# Successive edits to a minibinder against a histidine kinase

The target is a histidine kinase from Hyphomicrobiales, possibly a single domain of it.

Target sequence: MPGLLRPEDLKMISLDAETEEYNRERDLKKKKAQQDKELREAFMSRKVAEKALAIDRVNNAIRIAAQNGQHHLQVITFPSSYCSDGGRRINIADPEWPTTLTGFAKDAYEFYDTELRPLGYKLRAEIISFPGGMPGEVAMSLAW

Starting binder sequence: EEELWELLGIINRDFVSSGMRQLVSLFLFLADSDEEFDAFADALQELAEQYGPDDPEDFEDAFREYFIQWLRSR

A model of the two together, with the target as the first chain:
Amino acid sequence: MPGLLRPEDLKMISLDAETEEYNRERDLKKKKAQQDKELREAFMSRKVAEKALAIDRVNNAIRIAAQNGQHHLQVITFPSSYCSDGGRRINIADPEWPTTLTGFAKDAYEFYDTELRPLGYKLRAEIISFPGGMPGEVAMSLAW
Amino acid sequence: EEELWELLGIINRDFVSSGMRQLVSLFLFLADSDEEFDAFADALQELAEQYGPDDPEDFEDAFREYFIQWLRSR
């Protein structure tokens, strides 16, 4: 339709663009929330691969880190909200921090405690990010 | 074995977020076979080549999408 756009037409164009941006932002937020829910469910399921595969993968990761001159290896990270206390014991370095672990993190600790600790390895946990000043992500690291 | 070395090389790049490292750590314990591991490493390599250092947020979003589809297909 030929003709110049009227100011009221421009207002509607702007309103539509604002609505589309709002809808895109909401849809993305919902998608990421659903993804976070599914990741949490996988983390909590504790359905891990066979122990022999896990041992091989851990050994190879340790070997690679050592070959690169490292004396530590970050083995897992996860949101602090996955801990039963929201990461509080880890954040203050409370020696009882392992009791707050859940899901996959608890499995990883149990593997460490039975297989790696007797060999002389150390396991540490720390909060590695503070979005908005609140504990964000936990990292568990193996050291030697 | 060889694919693990390549995967660790990719995830140690500066543009790889801690969230992506979280997913890789979960995958390493969930994968049931070397074939699943190889396919995952190939997919991560392809995404790194496509998005890489130029588009780190798009890289993470694409990787999360891949990982979620992998979980759903299991």
């Amino acid at each position: 339709m030929p003709g110049l756009l009227r100011p009221e037409d421009l207002k509607m164009i702007s309103l539509d663009a604002e609505t589309e941006e709002y809808n895109r932002e909401r849809d993305l937020k919902k998608k990421k929330a659903q993804q976070d829910k599914e990741l949490r469910e996988a983390f909590m399921s504790r359905k891990v691969a066979e122990k022999a595969l896990a041992i091989d993968r851990v050994n190879n990761a340790i070997r690679i880190a050592a070959q690169n001159g490292q004396h530590h290896l970050q083995v897992i990270t996860f949101p602090s909200s996955y801990c039963s206390d929201g990461g509080r014991r880890i954040n203050i370095a409370d020696p009882e921090w392992p009791t707050t672990l859940t899901g996959f993190a608890k499995d990883a600790y149990e593997f460490y405690d039975t297989e790696l600790r007797p060999l002389g390895y150390k396991l540490r946990a720390e909060i590695i990010s503070f979005p908005g000043g609140m504990p964000g992500e936990v990292a568990m690291s193996l050291a030697w | 074995e060889e694919e693990l070395w390549e995967l660790l090389g990719i995830i140690n790049r500066d543009f790889v977020s801690s969230g992506m490292r979280q997913l890789v750590s979960l995958f390493l314990f969930l994968a049931d076979s070397d074939e699943e591991f190889d396919a995952f490493a190939d997919a991560l390599q392809e995404l790194a080549e496509q998005y890489g250092p130029d588009d780190p947020e798009d890289f993470e979003d694409a990787f999360r999408e891949y990982f979620i589809q992998w979980l759903r297909s299991r």

All structures and outcomes here are computed predictions, and none has been confirmed by experiment.

## 1. F29W

Binder Phe29, in helix 2, packs against target Ala54, Val58 and Phe104 and forms a backbone hydrogen bond with target Ala49. With tryptophan here, predicted binding is essentially unchanged, so the starting design remains the parent sequence. The larger ring trades Ala54 for target Val48, Ile76 and Phe111 and hydrogen-bonds to the target's Val75 backbone, without evident benefit.

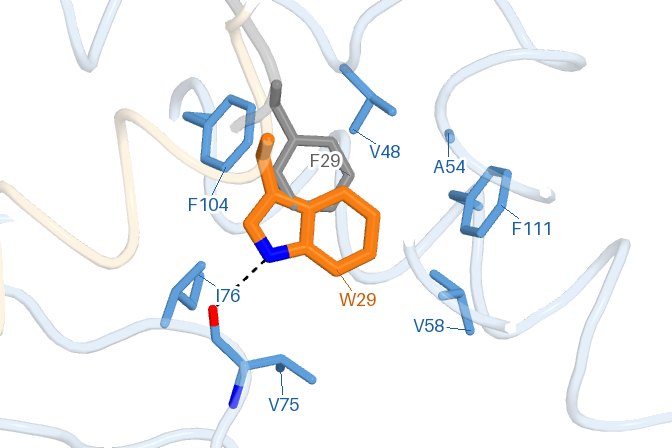
F29W beside target Val58, Val75 and Phe104, with the old side chain gray, the new one orange and target residues blue. Here and below, any dashes link polar atoms that lie close in one sampled model; the discussion ignores those that don't recur across predictions.

## 2. Q22V+R64P

Binder Gln22, in helix 2, lies against target Thr77, Phe78 and Pro79. Binder Arg64, in helix 4, hydrogen-bonds to target Gln35 and forms a salt bridge with target Asp36. The pair underperforms badly in silico and is dropped. No reliable complex emerges. Proline removes the charge and may disrupt the helix, although neither edit is isolated.

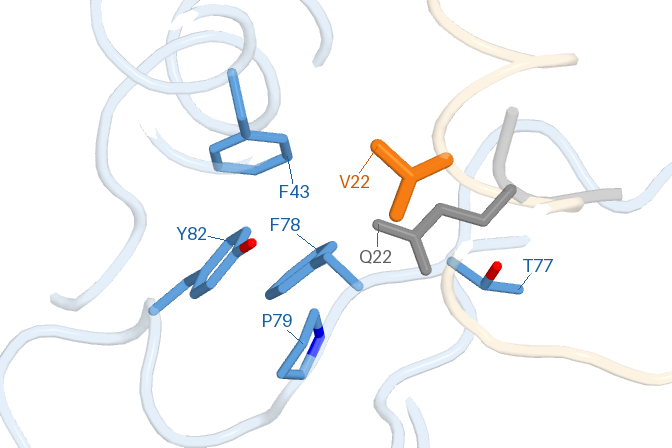
Q22V near target Thr77, Phe78 and Pro79.

## 3. F67Y+R72A

In helix 4, binder Phe67 rests on target Leu39, and binder Arg72 pairs with target Glu38. Computed binding goes down sharply, and the parent sequence stays. The binder's placement becomes uncertain; a hydroxyl beside a hydrophobic contact or the missing salt bridge could be responsible.

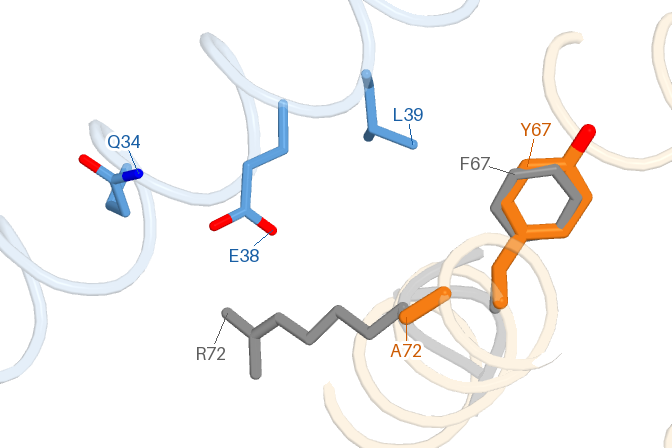
F67Y+R72A near target Gln34, Glu38 and Leu39.

## 4. F29M+R72N

These edits replace the binder's aromatic contact with target Val58 and Phe104 and its charge opposite target Glu38. Together they are predicted to weaken binding and are discarded. The modelled arrangement is unreliable, but flexible methionine may fill the hydrophobic site less well, and asparagine cannot form a salt bridge.

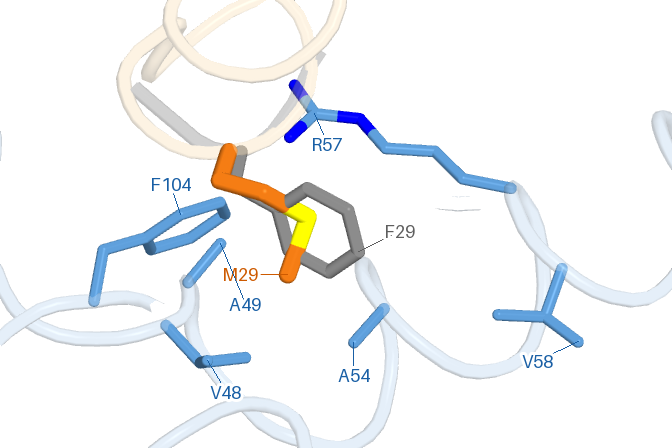
F29M near target Ala54, Val58 and Phe104.

## 5. L4K+R64W

Binder Leu4, in helix 1, touches target Asn60, while binder Arg64 engages target Gln35 and Asp36. The variant greatly underperforms the parent sequence in silico and is set aside. Without a dependable structure, the loss cannot be apportioned, though tryptophan seems ill suited to arginine's polar partners.

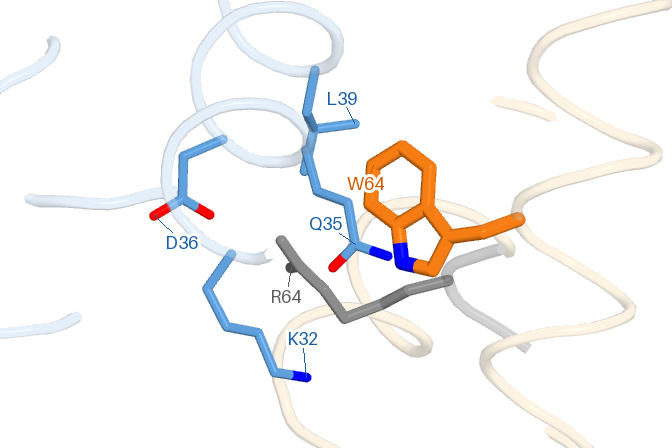
R64W near target Lys32, Gln35 and Asp36.

## 6. L28P+E65M

Binder Leu28, in helix 2, hydrogen-bonds through its backbone to target Arg57. Binder Glu65, in helix 4, pairs with target Lys31 and hydrogen-bonds to target Gln35. Computed binding goes down, so neither edit is kept. The docking is uncertain. Proline could distort helix 2, and methionine gives up a complementary charge.

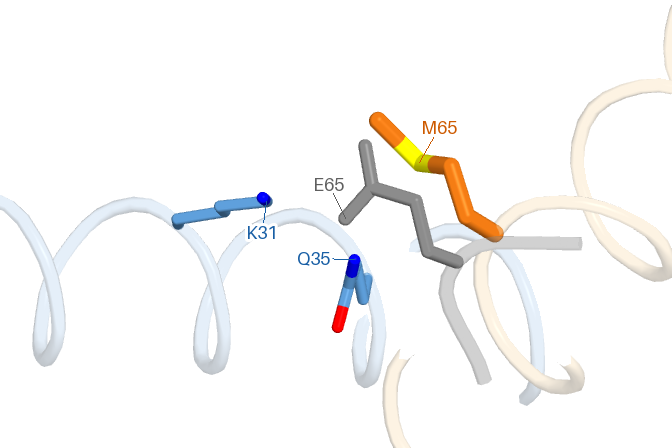
E65M near target Lys31 and Gln35.

## 7. R21A+R72Y

Binder Arg21, in helix 2, only grazes target Gln74 and Thr77, whereas binder Arg72 bridges to target Glu38. The combination is predicted to weaken binding and is not retained. No trustworthy geometry results, but every pair so far that removes Arg72 has lost ground, which suggests its charge matters.

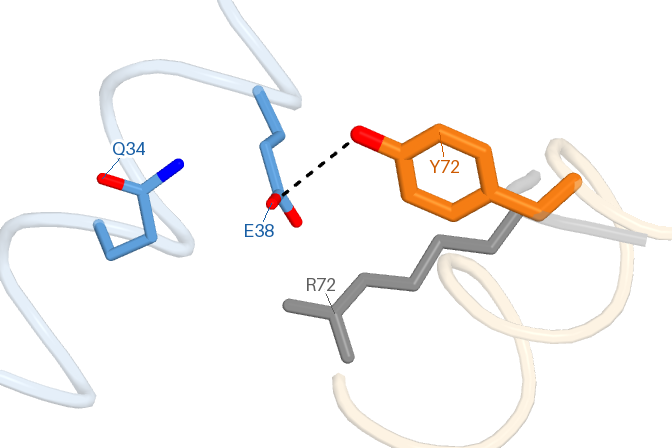
R72Y near target Gln34 and Glu38.

## 8. R64F

Here binder Arg64, the partner of target Gln35 and Asp36, is changed alone. Computed binding falls steeply, and the parent sequence stands. The binder no longer settles into a credible position. Phenylalanine supplies neither charge nor hydrogen-bond donors, and losing arginine's polar interactions could also account for rounds 2 and 5.

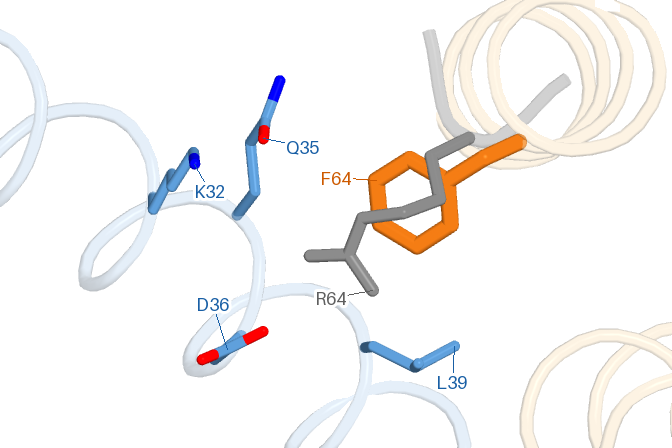
R64F near target Gln35, Asp36 and Leu39.

## 9. W5F+L30S

Binder Trp5, in helix 1, packs against target Ile64, and binder Leu30, in helix 2, makes only marginal contact with target Lys47 and Ala49. This pair outperforms in silico and becomes the parent sequence.

Binder Phe5 touches target Asn60, Ala61 and Ile64. Binder Ser30 hydrogen-bonds to target Arg46 through both side chain and backbone and touches target Phe104. Binder Leu26 and Trp70 also meet Arg46, while binder Phe29 exchanges Phe104 for target Arg57. A small polar residue may let Arg46 settle against the binder, but the edits share the credit.

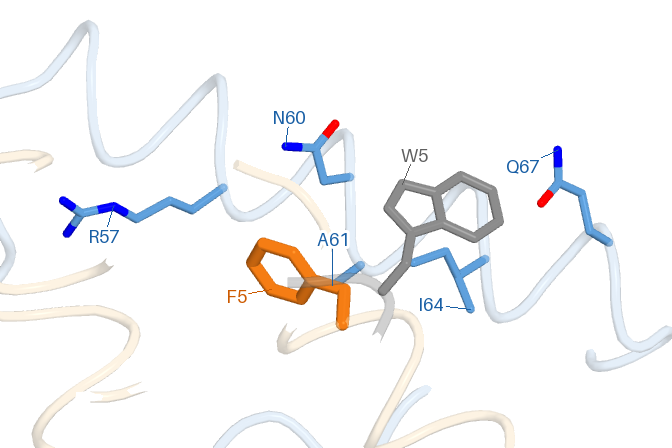
W5F near target Asn60, Ala61 and Ile64.

## 10. I68F

Binder Ile68, in helix 4, sits against target Gln35, Glu38 and Leu39. Phenylalanine underperforms in silico and is not adopted. It keeps those neighbours, but binder Phe29 loses target Arg57, and binder Ser30 loses its backbone bond to target Arg46. The extra bulk may shift this particular parent's fit.

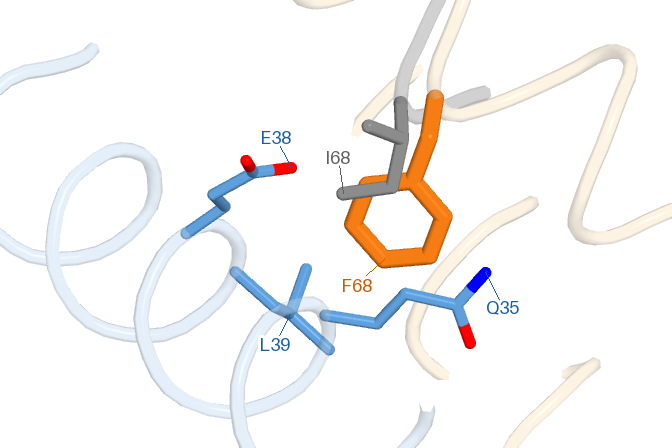
I68F beside target Gln35, Glu38 and Leu39.

## 11. R72L

Binder Arg72, which forms the salt bridge to target Glu38, is now edited alone. The change is predicted to weaken binding greatly and is rejected. Leucine still touches Glu38 but cannot balance its charge, and binder Arg64 loses its hydrogen bond to target Gln35. With rounds 3, 4 and 7, this points to a need for positive charge here.

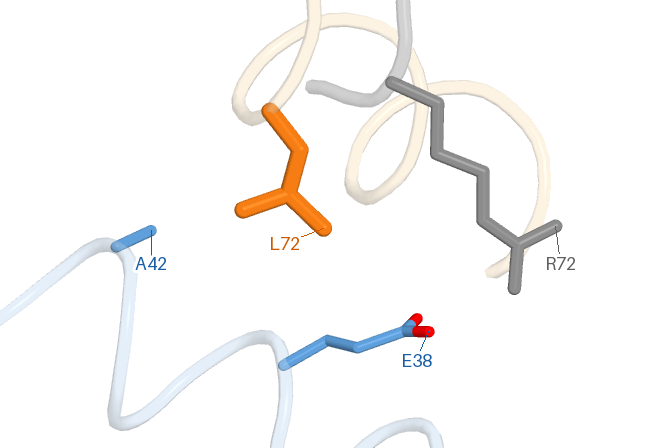
R72L near target Glu38 and Ala42.

## 12. F29W

The edit from round 1 returns, with binder Phe29 now lying against target Arg57 and Val58. Computed binding goes up, and tryptophan joins the parent sequence. It preserves the backbone bond to target Ala49, adds packing with target Val75 and Phe104, and hydrogen-bonds to the Val75 backbone. That bond also appeared in round 1, so the benefit probably depends on the fit established by W5F+L30S.

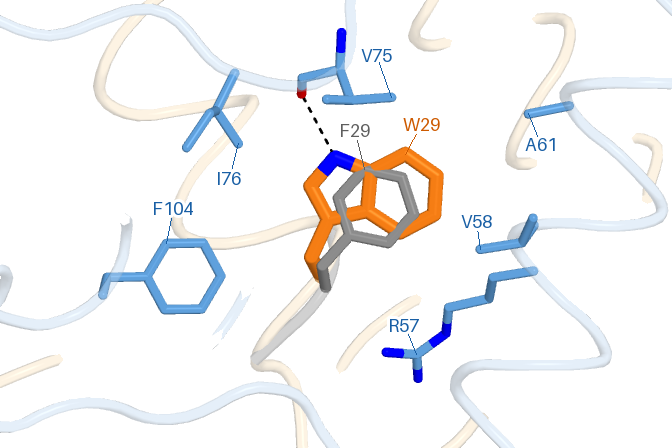
F29W among target Arg57, Val58, Val75 and Phe104.

## 13. Q22T+L26W

Binder Gln22 covers target Thr77 to Pro79 and hydrogen-bonds to target Glu137. Binder Leu26, also in helix 2, touches target Ala42, Arg46 and Phe104. The variant performs comparably in silico, leaving the parent sequence in place. Threonine bonds to Thr77, and tryptophan reaches target Leu39, Phe43 and Tyr82. These gains may merely offset the contacts surrendered.

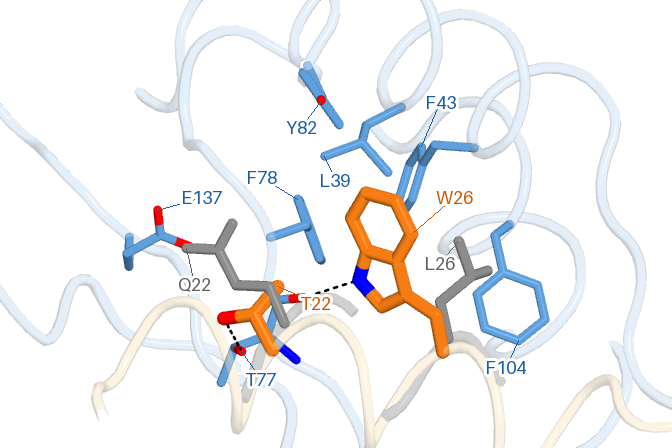
Q22T+L26W near target Phe43, Thr77, Tyr82 and Phe104.

## 14. S30Y

Binder Ser30 hydrogen-bonds to target Arg46 and touches target Phe104. Tyrosine underperforms by a wide margin in silico, so serine stays. The ring contacts Arg46 without those bonds, and binder Trp29 loses its bond to the target's Val75 backbone. The site appears to favor a small polar residue, consistent with round 9.

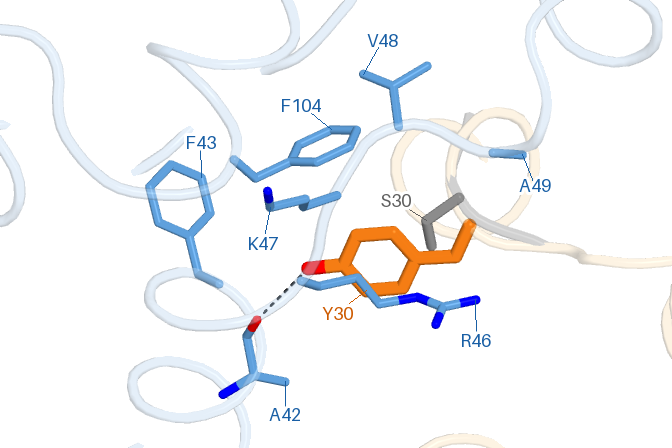
S30Y near target Arg46, Lys47 and Phe104.

## 15. L23V+W29Q

Binder Leu23, in helix 2, packs against target Leu39, and binder Trp29 lies among target Arg57, Val58, Val75 and Phe104. Computed binding drops markedly, and both edits are abandoned. The complex cannot be modelled with confidence. Glutamine probably suits this largely hydrophobic site poorly, though the shorter valine may contribute.

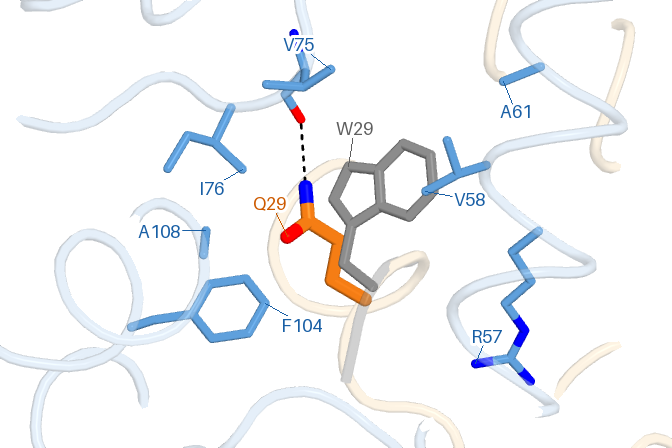
W29Q near target Val58, Val75 and Phe104.

## 16. E2D+I11K

Binder Glu2 and Ile11 lie in loops and make no persistent contact with the target. Their replacement is predicted to strengthen binding, giving a new parent sequence. Neither new residue holds a contact either. Instead, binder Glu3 meets target Ile64, Ala65 and Leu73, while binder Leu4 leaves target Asn60, Ala61 and Ile64. Helix 1 seems to reposition, but the contacts do not establish why this helps.

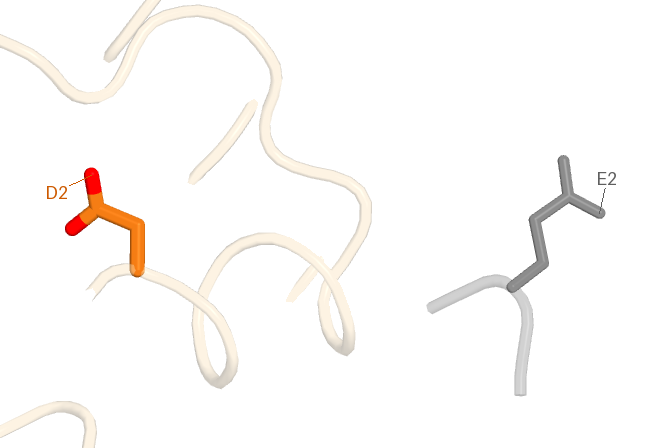
E2D, with the old binder laid onto the new pose and no target residue close enough to draw.

## 17. N12Q+G19E

Neither binder Asn12, in a loop, nor binder Gly19, in helix 2, steadily touches the target. Computed binding holds about level, and the edits are not carried forward. Binder Glu19 approaches the like-charged target Asp36, and binder Asp61 loses its salt bridge to target Lys32, both apparently tolerated.

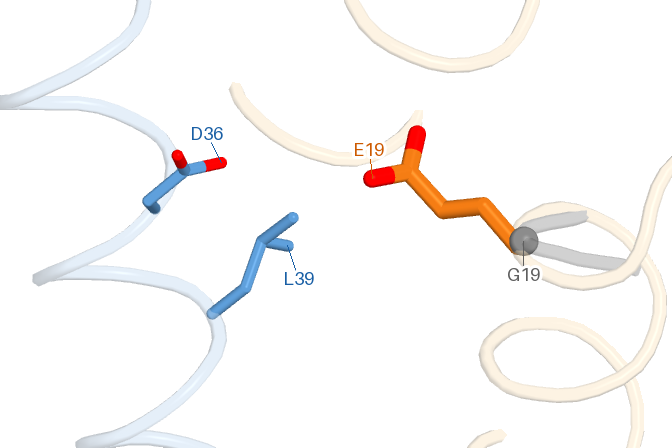
G19E near target Asp36 and Leu39.

## 18. E3P+Q22G

Binder Glu3, in helix 1, rests on target Ile64, Ala65 and Leu73, while binder Gln22 contacts target Thr77 to Pro79 and Glu137. Predicted binding hardly moves, so the parent sequence is retained. Proline keeps the same neighbours, suggesting that charge is dispensable there. Glycine bonds through its backbone to Thr77, and binder Arg21 engages target Gln74, perhaps compensating for the missing side chain.

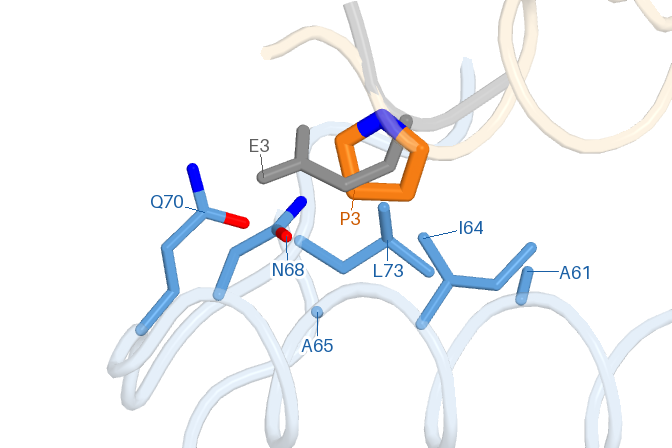
E3P near target Ile64, Ala65 and Leu73.

## 19. I68F

Binder Ile68, still against target Gln35, Glu38 and Leu39, is again replaced by phenylalanine. This time the edit roughly matches the parent sequence in silico, and isoleucine remains. The local partners persist, while binder Gln22 exchanges target Glu137 for Leu39. Compared with round 10, the cost of a ring seems to depend on the surrounding sequence.

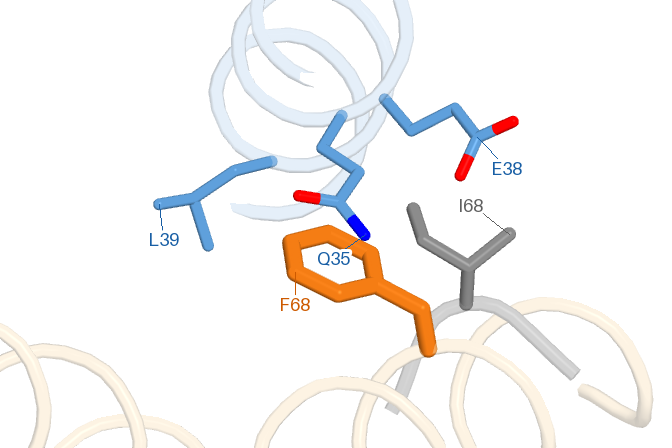
I68F against target Gln35, Glu38 and Leu39.

## What the target wants from a binder

The best design carries E2D+W5F+I11K+F29W+L30S. It far outperforms the starting design in silico, with a confidently predicted interface.

Final binder sequence: EDELFELLGIKNRDFVSSGMRQLVSLFLWSADSDEEFDAFADALQELAEQYGPDDPEDFEDAFREYFIQWLRSR

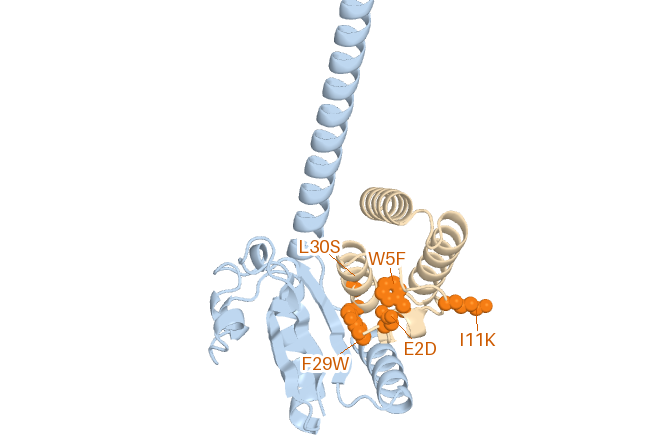
The final complex, with the target pale blue, the binder pale orange and side chains that differ from the start as orange spheres.

The predictions favor arginine at binder position 64, facing target Gln35 and Asp36, and at position 72, facing target Glu38. Nearby, binder Leu23, Phe67 and Ile68 cover target Leu39, and binder Glu65 complements target Lys31, although Leu23, Phe67 and Glu65 are never edited alone.

In helix 2, they favor a large aromatic at binder position 29 against target Val58, Val75 and Phe104, with tryptophan preferred once W5F+L30S is present. Position 30 is best served by a small hydrogen-bonding side chain beside target Arg46. Binder position 22 appears more permissive, and helix 1 adds adjustable packing around target Ile64.

The predictions argue against uncharged residues at binder positions 64 and 72 and a bulky ring at 30, and show no gain from enlarging 68. On the weaker evidence of paired edits, they also discourage nonaromatic residues at 29 and proline within helices 2 and 4.